A phenylalanine on a short helix, with acidic residues close by, marked the site studied here. The target was a helicase C-terminal domain-containing protein from Gammaproteobacteria, and the binder was a nanobody. All structures and effects on binding were a prediction model's estimates, presumably reasonable but never measured.

Target sequence: MNLASQWTQDPAHVEIEVTVENQADIDQRVYMVSDDDKQRLLVNLLQQESFERVMVFGNRRDLVRKLDDVLKKAGVSVAMLSGDVPQNQRIKTLESFREGEIQVLVATDVAGRGIHIEDVSHVINYTLPEDPEDYVHRIGRTGRAGAKGVSISFVGEEDAFSLPEIERYINDKLPCVHPPEGML

Starting nanobody, numbered sequentially rather than by an antibody scheme: QVQLQESGGGLVQAGGSLRLSCAASRSLSDDFAMNWYRQPPGMQRELVATILSTGSTFYADSVKGRFTISRDRARNTVYLQMNSLKPEDTGVYYCNAYERNRDGDGSKHYWGQGTQVTVSS

Predicted structure:
């Protein structure tokens, strides 16, 4: 009886509470947008001046390369974070991002691991990750050291398959809204 | 392939209700999400509601609490129950079936022809 009443404090619950606390420092916005409209939404959002230091996450390297190319052609100061880039160039890219010379980094979860990038103004999930732990790791890059952060997720037809698992993991609902007027 | 036929649109006064139907030409596997989109006059088409084979549903915030997506597996039909309608709900409503590719490539959309919903003030 007493042991059963204490199961609310199991290790998984404790990790979720820490995760929820980090989320409390982060404004988690979710835009309901068809997969075909995501590229236009991303380009238009990144034209706003409030998007000063942004990490954009995609699930695969080919998507990340496509977004890097699209954003460069749209005049956005962007770099890709990839394992194919020599170590010196990765370091230079990260320093440029920290100093504000590069506005946007586009990365996969794998390429972002082991990199100490914190206090970005926005995290954008162009696609939701299949693993809910990666969602928390992605959004944790904004809103640290007491600064209010912003996370924006694009939820299209494919992401509908991932969203329930993420909501279950964070123990919260992520209400979907339409993107701001004029962004599509 | 998959053919979708919408029905149930029409003219209704603000505060009224409509029920849209979307009949699919065949049963659809668990790799399909069924969606309702709408296109307001002079605006881009927007995603309104989604239902998965598991029964999980998702709604745009502008319709949450007022619209309900559901399905009848025996009839291969998906419904959108629209209550407390507002003039801003006016538009052409499209049924959509989205077939995921588990690798994320080769995903496909199948569209109906659309049904007009007009909400007068």
């Amino acid at each position: 009886m007493n042991l059963a009443s204490q199961w609310t404090q199991d290790p998984a619950h404790v990790e979720i509470e820490v995760t929820v606390e980090n989320q409390a420092d982060i404004d988690q916005r979710v835009y309901m947008v068809s997969d075909d409209d995501k590229q236009r939404l991303l380009v238009n959002l990144l034209q706003q001046e409030s998007f000063e230091r942004v990490m954009v996450f995609g699930n695969r390297r080919d998507l990340v390369r496509k977004l890097d190319d699209v954003l460069k052609k749209a005049g956005v100061s962007v770099a890709m974070l990839s394992g194919d880039v020599p170590q010196n160039q990765r370091i230079k890219t990260l320093e440029s991002f920290r100093e504000g010379e590069i506005q946007v980094l586009v990365a996969t979860d794998v390429a972002g691991r082991g990199i100490h990038i914190e206090d970005v103004s926005h995290v954008i999930n162009y696609t939701l990750p299949e693993d809910p732990e990666d969602y928390v790791h992605r959004i944790g890059r904004t809103g640290r050291a007491g600064a209010k952060g912003v996370s924006i997720s694009f939820v299209g037809e494919e992401d509908a398959f991932s969203l329930p698992e993420i909501e279950r993991y964070i123990n919260d609902k992520l209400p979907c809204v339409h993107p701001p007027e004029g962004m599509l | 392939q998959v053919q979708l036929q919408e029905s149930g649109g029409g003219l209704v006064q603000a505060g009224g209700s409509l029920r849209l139907s979307c009949a699919a030409s065949r049963s659809l596997s668990d790799d399909f999400a069924m969606n309702w989109y709408r296109q307001p006059p002079g605006m881009q088409r927007e995603l309104v509601a989604t239902i998965l084979s598991t029964g999980s549903t998702f709604y745009a915030d502008s319709v949450k609490g007022r619209f309900t997506i559901s399905r009848d597996r025996a009839r291969n039909t998906v419904y959108l129950q629209m209550n407390s309608l507002k003039p801003e709900d006016t538009g052409v409503y499209y049924c959509n079936a989205y077939e995921r590719n588990r690798d994320g490539d080769g995903s496909k959309h199948y569209w109906g022809q659309g049904t007009q919903v007009t909400v007068s003030s």

That phenylalanine, the target's Phe161, was contacted by the nanobody's Ala33, Leu52, Tyr98 and Arg100. Nearby lay the target's Glu157 and Glu158, with Asp35 and Asp36 on another helix. Each variant was made from, and compared with, the best design so far, called the working design.

## Variant 1: R100N and D103W

The R100N/D103W variant seemed, in prediction, to bind less strongly than the starting design. In CDR3, Arg100 had packed against the target's Glu158 and Phe161 and formed a salt bridge with Glu158, whereas Asp103 had no steady contact. The variant could not be placed with confidence. Losing the arginine was a plausible cause, though the two substitutions were not separated.

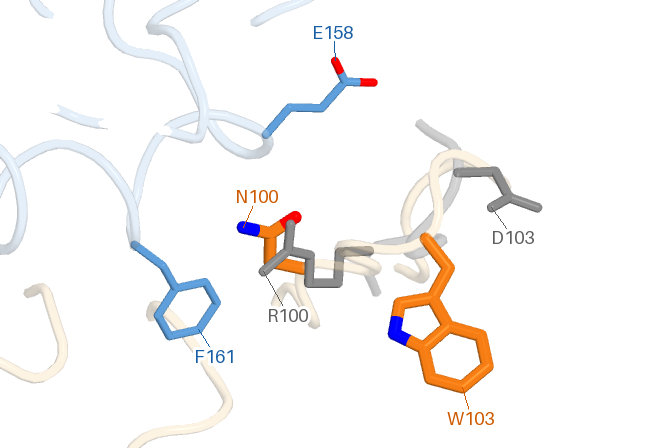
R100N and D103W near the target's Glu158 and Phe161, with old side chains gray, new ones orange and target residues blue. Here and below, any dashes link polar atoms that lie close in one sampled model; the text goes by what most predictions agree on, which may be fewer bonds.

## Variant 2: L52F

The L52F variant looked like a worse binder in the model. Leu52, in CDR2, had rested on the target's Ala160 and Phe161, and its replacement left no reliable pose. Phenylalanine is also hydrophobic, so the difficulty may have been the size and rigidity of its ring.

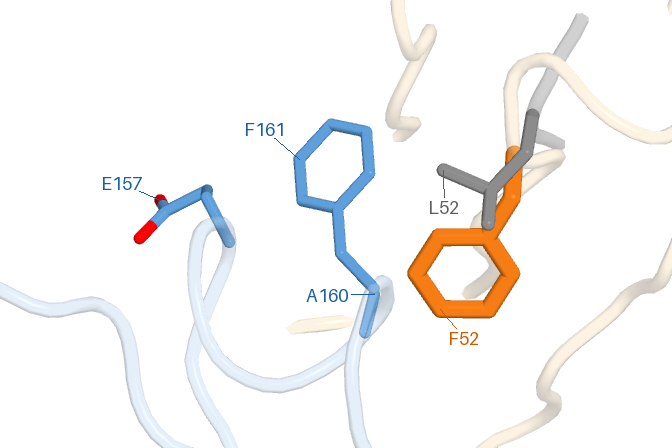
L52F laid onto the earlier pose, with the target's Glu157, Ala160 and Phe161.

## Variant 3: F32R and R100K

With F32R and R100K, predicted binding weakened. Phe32, in CDR1, had only grazed the target's Phe161, while Arg100 lay against it and paired with Glu158. The variant's position on the target was uncertain. Lysine kept the charge but lacked arginine's flat guanidinium group, although F32R could equally have been responsible.

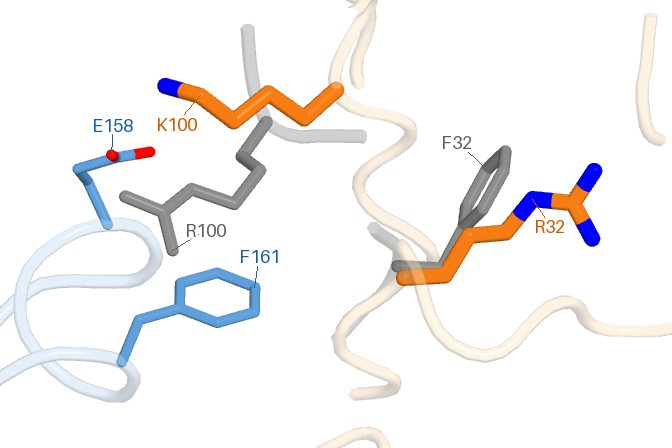
R100K and F32R laid onto the earlier pose, with the target's Glu158 and Phe161.

## Variant 4: S56D and G106S

According to the model, S56D with G106S probably raised affinity greatly. Ser56, in CDR2, had scarcely reached the target's Pro164, but Asp56 packed against it and formed a salt bridge with Arg168. Position 106, in CDR3, had no steady contact before or after. The new charge pair was the likelier explanation, though an effect of Ser106 on the loop could not be excluded. Both substitutions were carried forward.

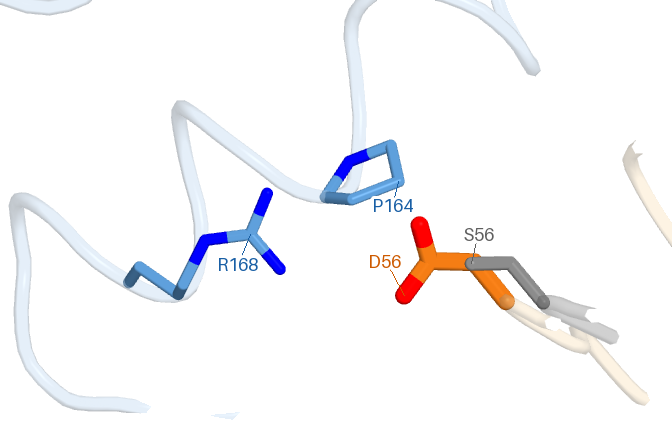
S56D with the target's Pro164 and Arg168.

## Variant 5: R100Y

It appeared from the prediction that the R100Y variant bound far less strongly than the new working design. Arg100 now packed on the target's Phe161 without the earlier salt bridge, yet tyrosine in its place gave no dependable pose. The arginine's flexible reach, or its charge near an acidic surface, may still have mattered.

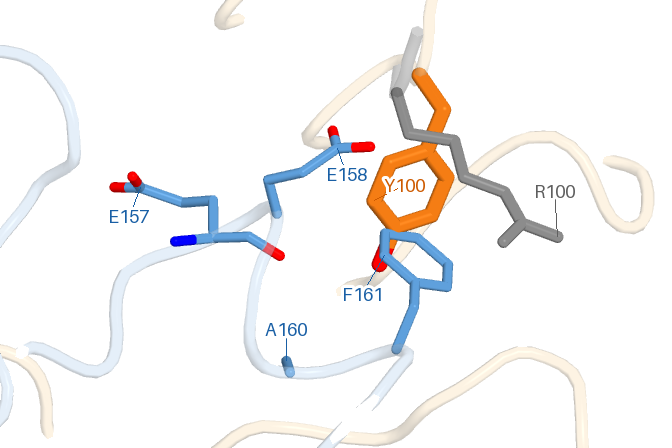
R100Y laid onto the earlier pose, with the target's Glu157, Glu158, Ala160 and Phe161.

## Variant 6: D31E

The D31E variant looked like neither a better nor a worse binder in the model. Both residues at this CDR1 position merely brushed the target's Phe161, so lengthening the acidic side chain apparently changed little. Asp31 was retained.

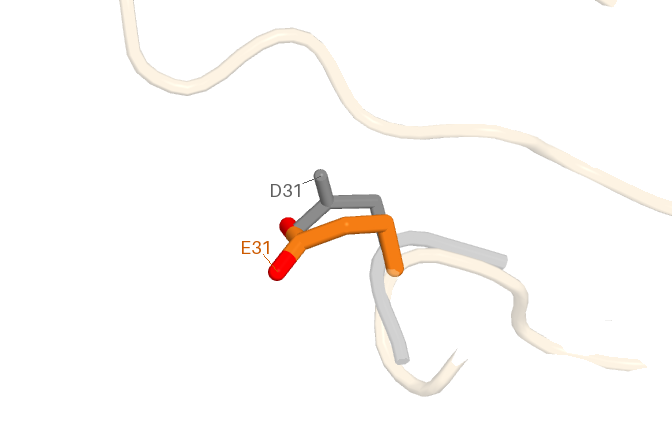
D31E, with no target residue close enough to be drawn.

## Variant 7: R100I

With R100I, computed binding weakened sharply. Arg100 had lain against the target's Phe161, and the isoleucine variant found no convincing placement. Since neither an aromatic nor an aliphatic replacement served, hydrophobic contact alone was probably insufficient here.

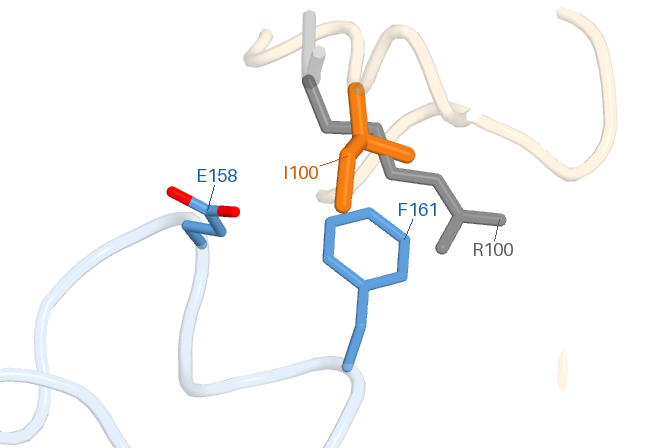
R100I with the target's Glu158 and Phe161.

## Variant 8: S107L

By the model's estimate, S107L probably lowered affinity greatly. Ser107 had made no steady contact with the target, yet the leucine variant could not be positioned reliably. The contacts did not explain this loss, which may have reflected a disturbed CDR3 conformation.

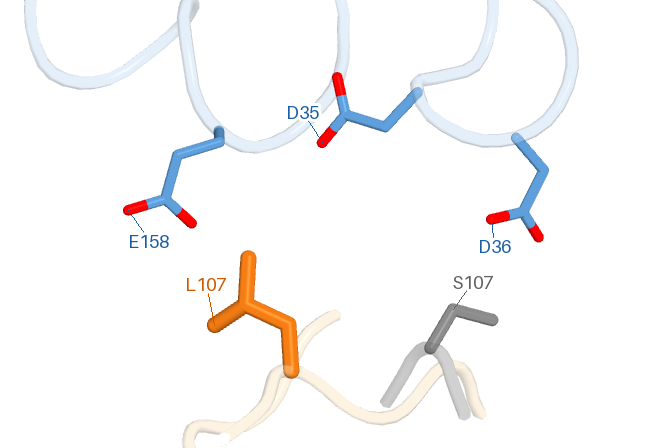
S107L laid onto the earlier pose, with the target's Asp35, Asp36 and Glu158.

## Variant 9: Y98S

The Y98S variant seemed, as modelled, to bind far less strongly than the working design. Tyr98, in CDR3, had packed against the target's Glu157, Glu158 and Phe161 and hydrogen-bonded to Glu158. With serine, the pose became uncertain. It kept a hydroxyl group but presumably could neither reach as far nor cover the surface that the ring had.

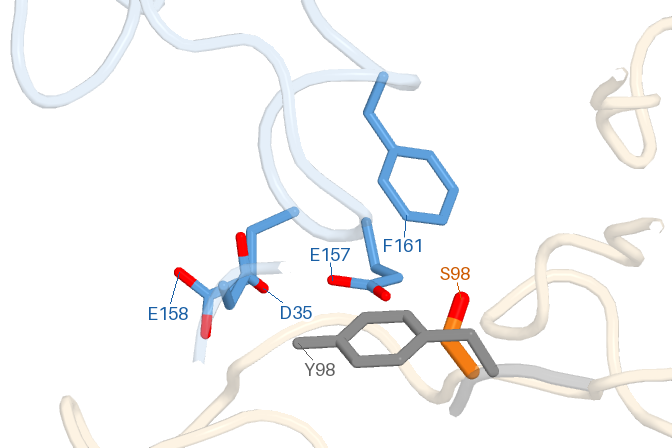
Y98S with the target's Asp35, Glu157, Glu158 and Phe161.

## Variant 10: A33L and L52Y

The A33L/L52Y variant looked like a much worse binder in prediction. Ala33, in CDR1, had touched the target's Phe161, and Leu52 had packed on Ala160, Phe161 and Pro164. No trustworthy pose emerged once both were enlarged. Crowding around Phe161 would fit this result and that of L52F, although neither substitution here was tested alone.

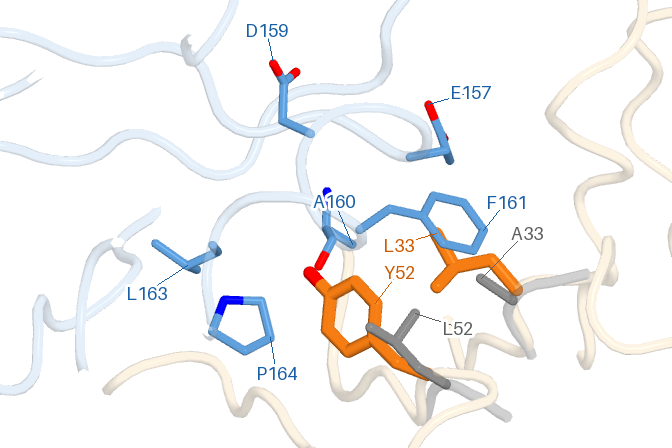
L52Y and A33L laid onto the earlier pose, with the target's Glu157, Asp159, Ala160, Phe161, Leu163 and Pro164.

## Variant 11: H109R

With H109R, predicted binding improved. His109, in CDR3, had packed against the target's Glu157, whereas Arg109 packed on Asp35 and formed salt bridges with both Asp35 and Glu157. A longer, reliably positive side chain evidently suited this acidic patch.

Elsewhere, the nanobody's Phe58 exchanged the target's Pro164 for Met32 and Val155, its Ala60 reached Met32, and its Asp61 lost contact with Val177. The variant became the working design.

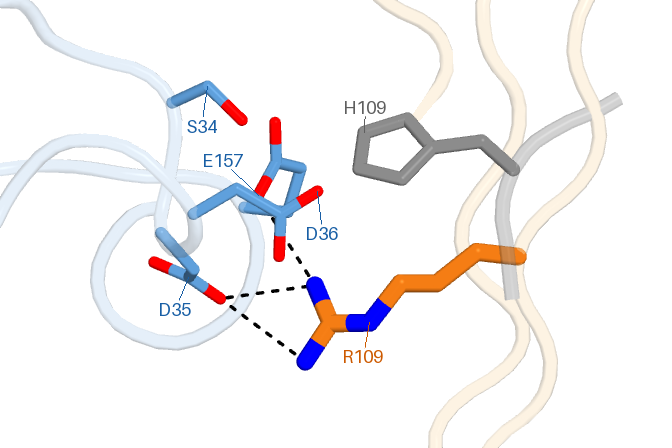
H109R with the target's Ser34, Asp35, Asp36 and Glu157.

## Variant 12: N96L

The model suggested that N96L did not appreciably alter affinity. Asn96, at the base of CDR3, had only skimmed the target's Glu157, while Leu96 packed against it. The nanobody's Arg109 gained a salt bridge with Asp36 but no longer packed on Asp35. These changes brought no evident net benefit, and Asn96 was kept.

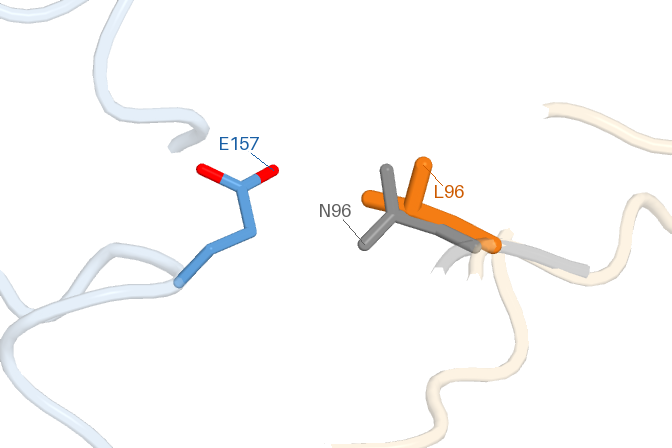
N96L with the target's Glu157.

## Variant 13: F32D and Y98P

The F32D/Y98P variant appeared in the model to bind far less strongly than the working design. Phe32 had been marginal to the target's Phe161, whereas Tyr98 had covered Glu157, Glu158 and Phe161. The complex could not be modelled with confidence. Given Y98S, losing the tyrosine was probably enough, though proline's backbone constraint or the added negative charge might have contributed.

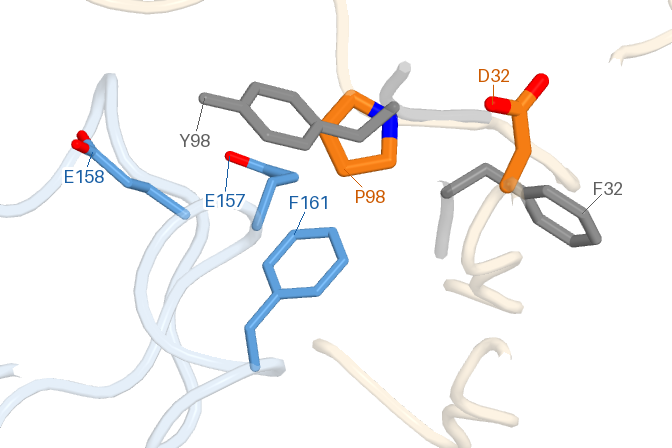
Y98P and F32D laid onto the earlier pose, with the target's Glu157, Glu158 and Phe161.

## Variant 14: N35Q and N96A

The N35Q/N96A variant looked like a much worse binder by prediction. The nanobody's Asn35, in CDR1, and Asn96 had both lightly touched the target's Glu157. Gln35 still did, but Ala96 had no steady contact.

Elsewhere, the nanobody's Tyr37 and Phe58 lost their packing on the target's Ser34 and Val155, respectively, and its Ser62 lost a hydrogen bond to His178. Its Asp61 gained packing on Val177, and its Arg109 on Glu157. These scattered shifts did not clearly explain so large a decline, and neither substitution could be singled out.

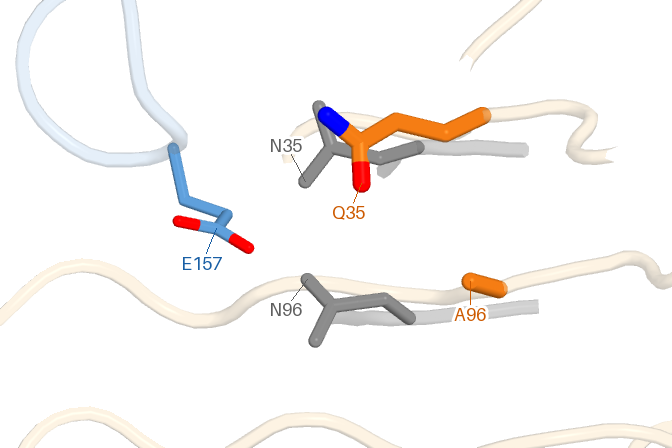
N35Q and N96A with the target's Glu157.

## Variant 15: Y98R

With Y98R, modelled binding weakened severely. Tyr98 had packed on the target's Glu157, Glu158 and Phe161, and arginine left the pose unresolved despite its complementary charge. Together with the serine and proline variants, this suggested that the position depended on the shape of the aromatic ring.

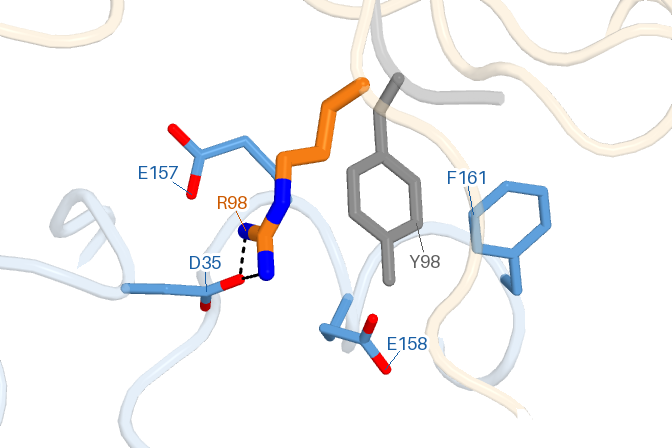
Y98R with the target's Asp35, Glu157, Glu158 and Phe161.

## Variant 16: F58I

According to the model, F58I probably increased affinity. Phe58, in CDR2, had packed on the target's Met32, Val155, Ala160 and Leu163. Ile58 kept Ala160 and Leu163 and traded the others for Pro164, so the smaller, branched residue may have fitted the helix more closely.

The nanobody also gained a backbone hydrogen bond from Leu47 to the target's His178, a hydrogen bond from Tyr98 to Asp35, and a salt bridge from Arg109 to Asp36. It lost the packing of Tyr37 on Ser34 and of Arg109 on Asp35, along with the bond from Ser62 to His178. The substitution was retained.

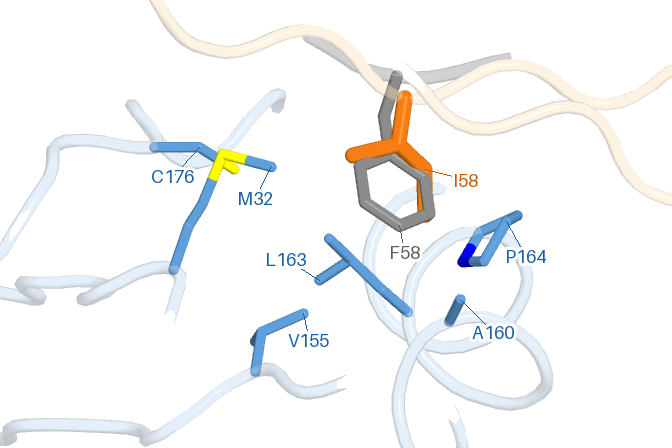
F58I with the target's Met32, Val155, Ala160, Leu163, Pro164 and Cys176.

## What the predictions favored

The best design combined S56D, F58I, G106S and H109R. It had a confidently modelled interface and was predicted to bind far better than the starting nanobody.

Final sequence: QVQLQESGGGLVQAGGSLRLSCAASRSLSDDFAMNWYRQPPGMQRELVATILSTGDTIYADSVKGRFTISRDRARNTVYLQMNSLKPEDTGVYYCNAYERNRDGDSSKRYWGQGTQVTVSS

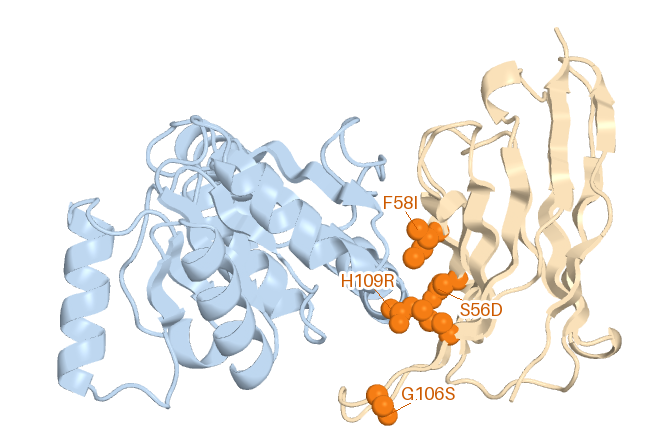
The final complex, with the target pale blue, the nanobody pale orange and side chains that differ from the start as orange spheres.

The predictions favored a close fit around the target's Phe161, provided by a small residue at nanobody position 33, leucine at 52, tyrosine at 98 and arginine at 100. Isoleucine at 58 suited the hydrophobic surface of Ala160, Leu163 and Pro164. On either side, the model preferred complementary charges: aspartate at 56 facing the target's Arg168, and arginine at 109 facing Asp35, Asp36 and Glu157. The framework completed the interface through positions left unvaried, with Tyr37 on the target's Glu157, Leu47 and Ala60 on Met32, Glu46 and Leu47 at His178, and Asp61 pairing backbones with Cys176.

The predictions argued against aromatic bulk at position 52, against replacing Tyr98 or Arg100, and against changing Asn35 and Asn96 together to glutamine and alanine. They also disfavored leucine at 107, a sign that a CDR3 residue without steady target contact was not necessarily free to change.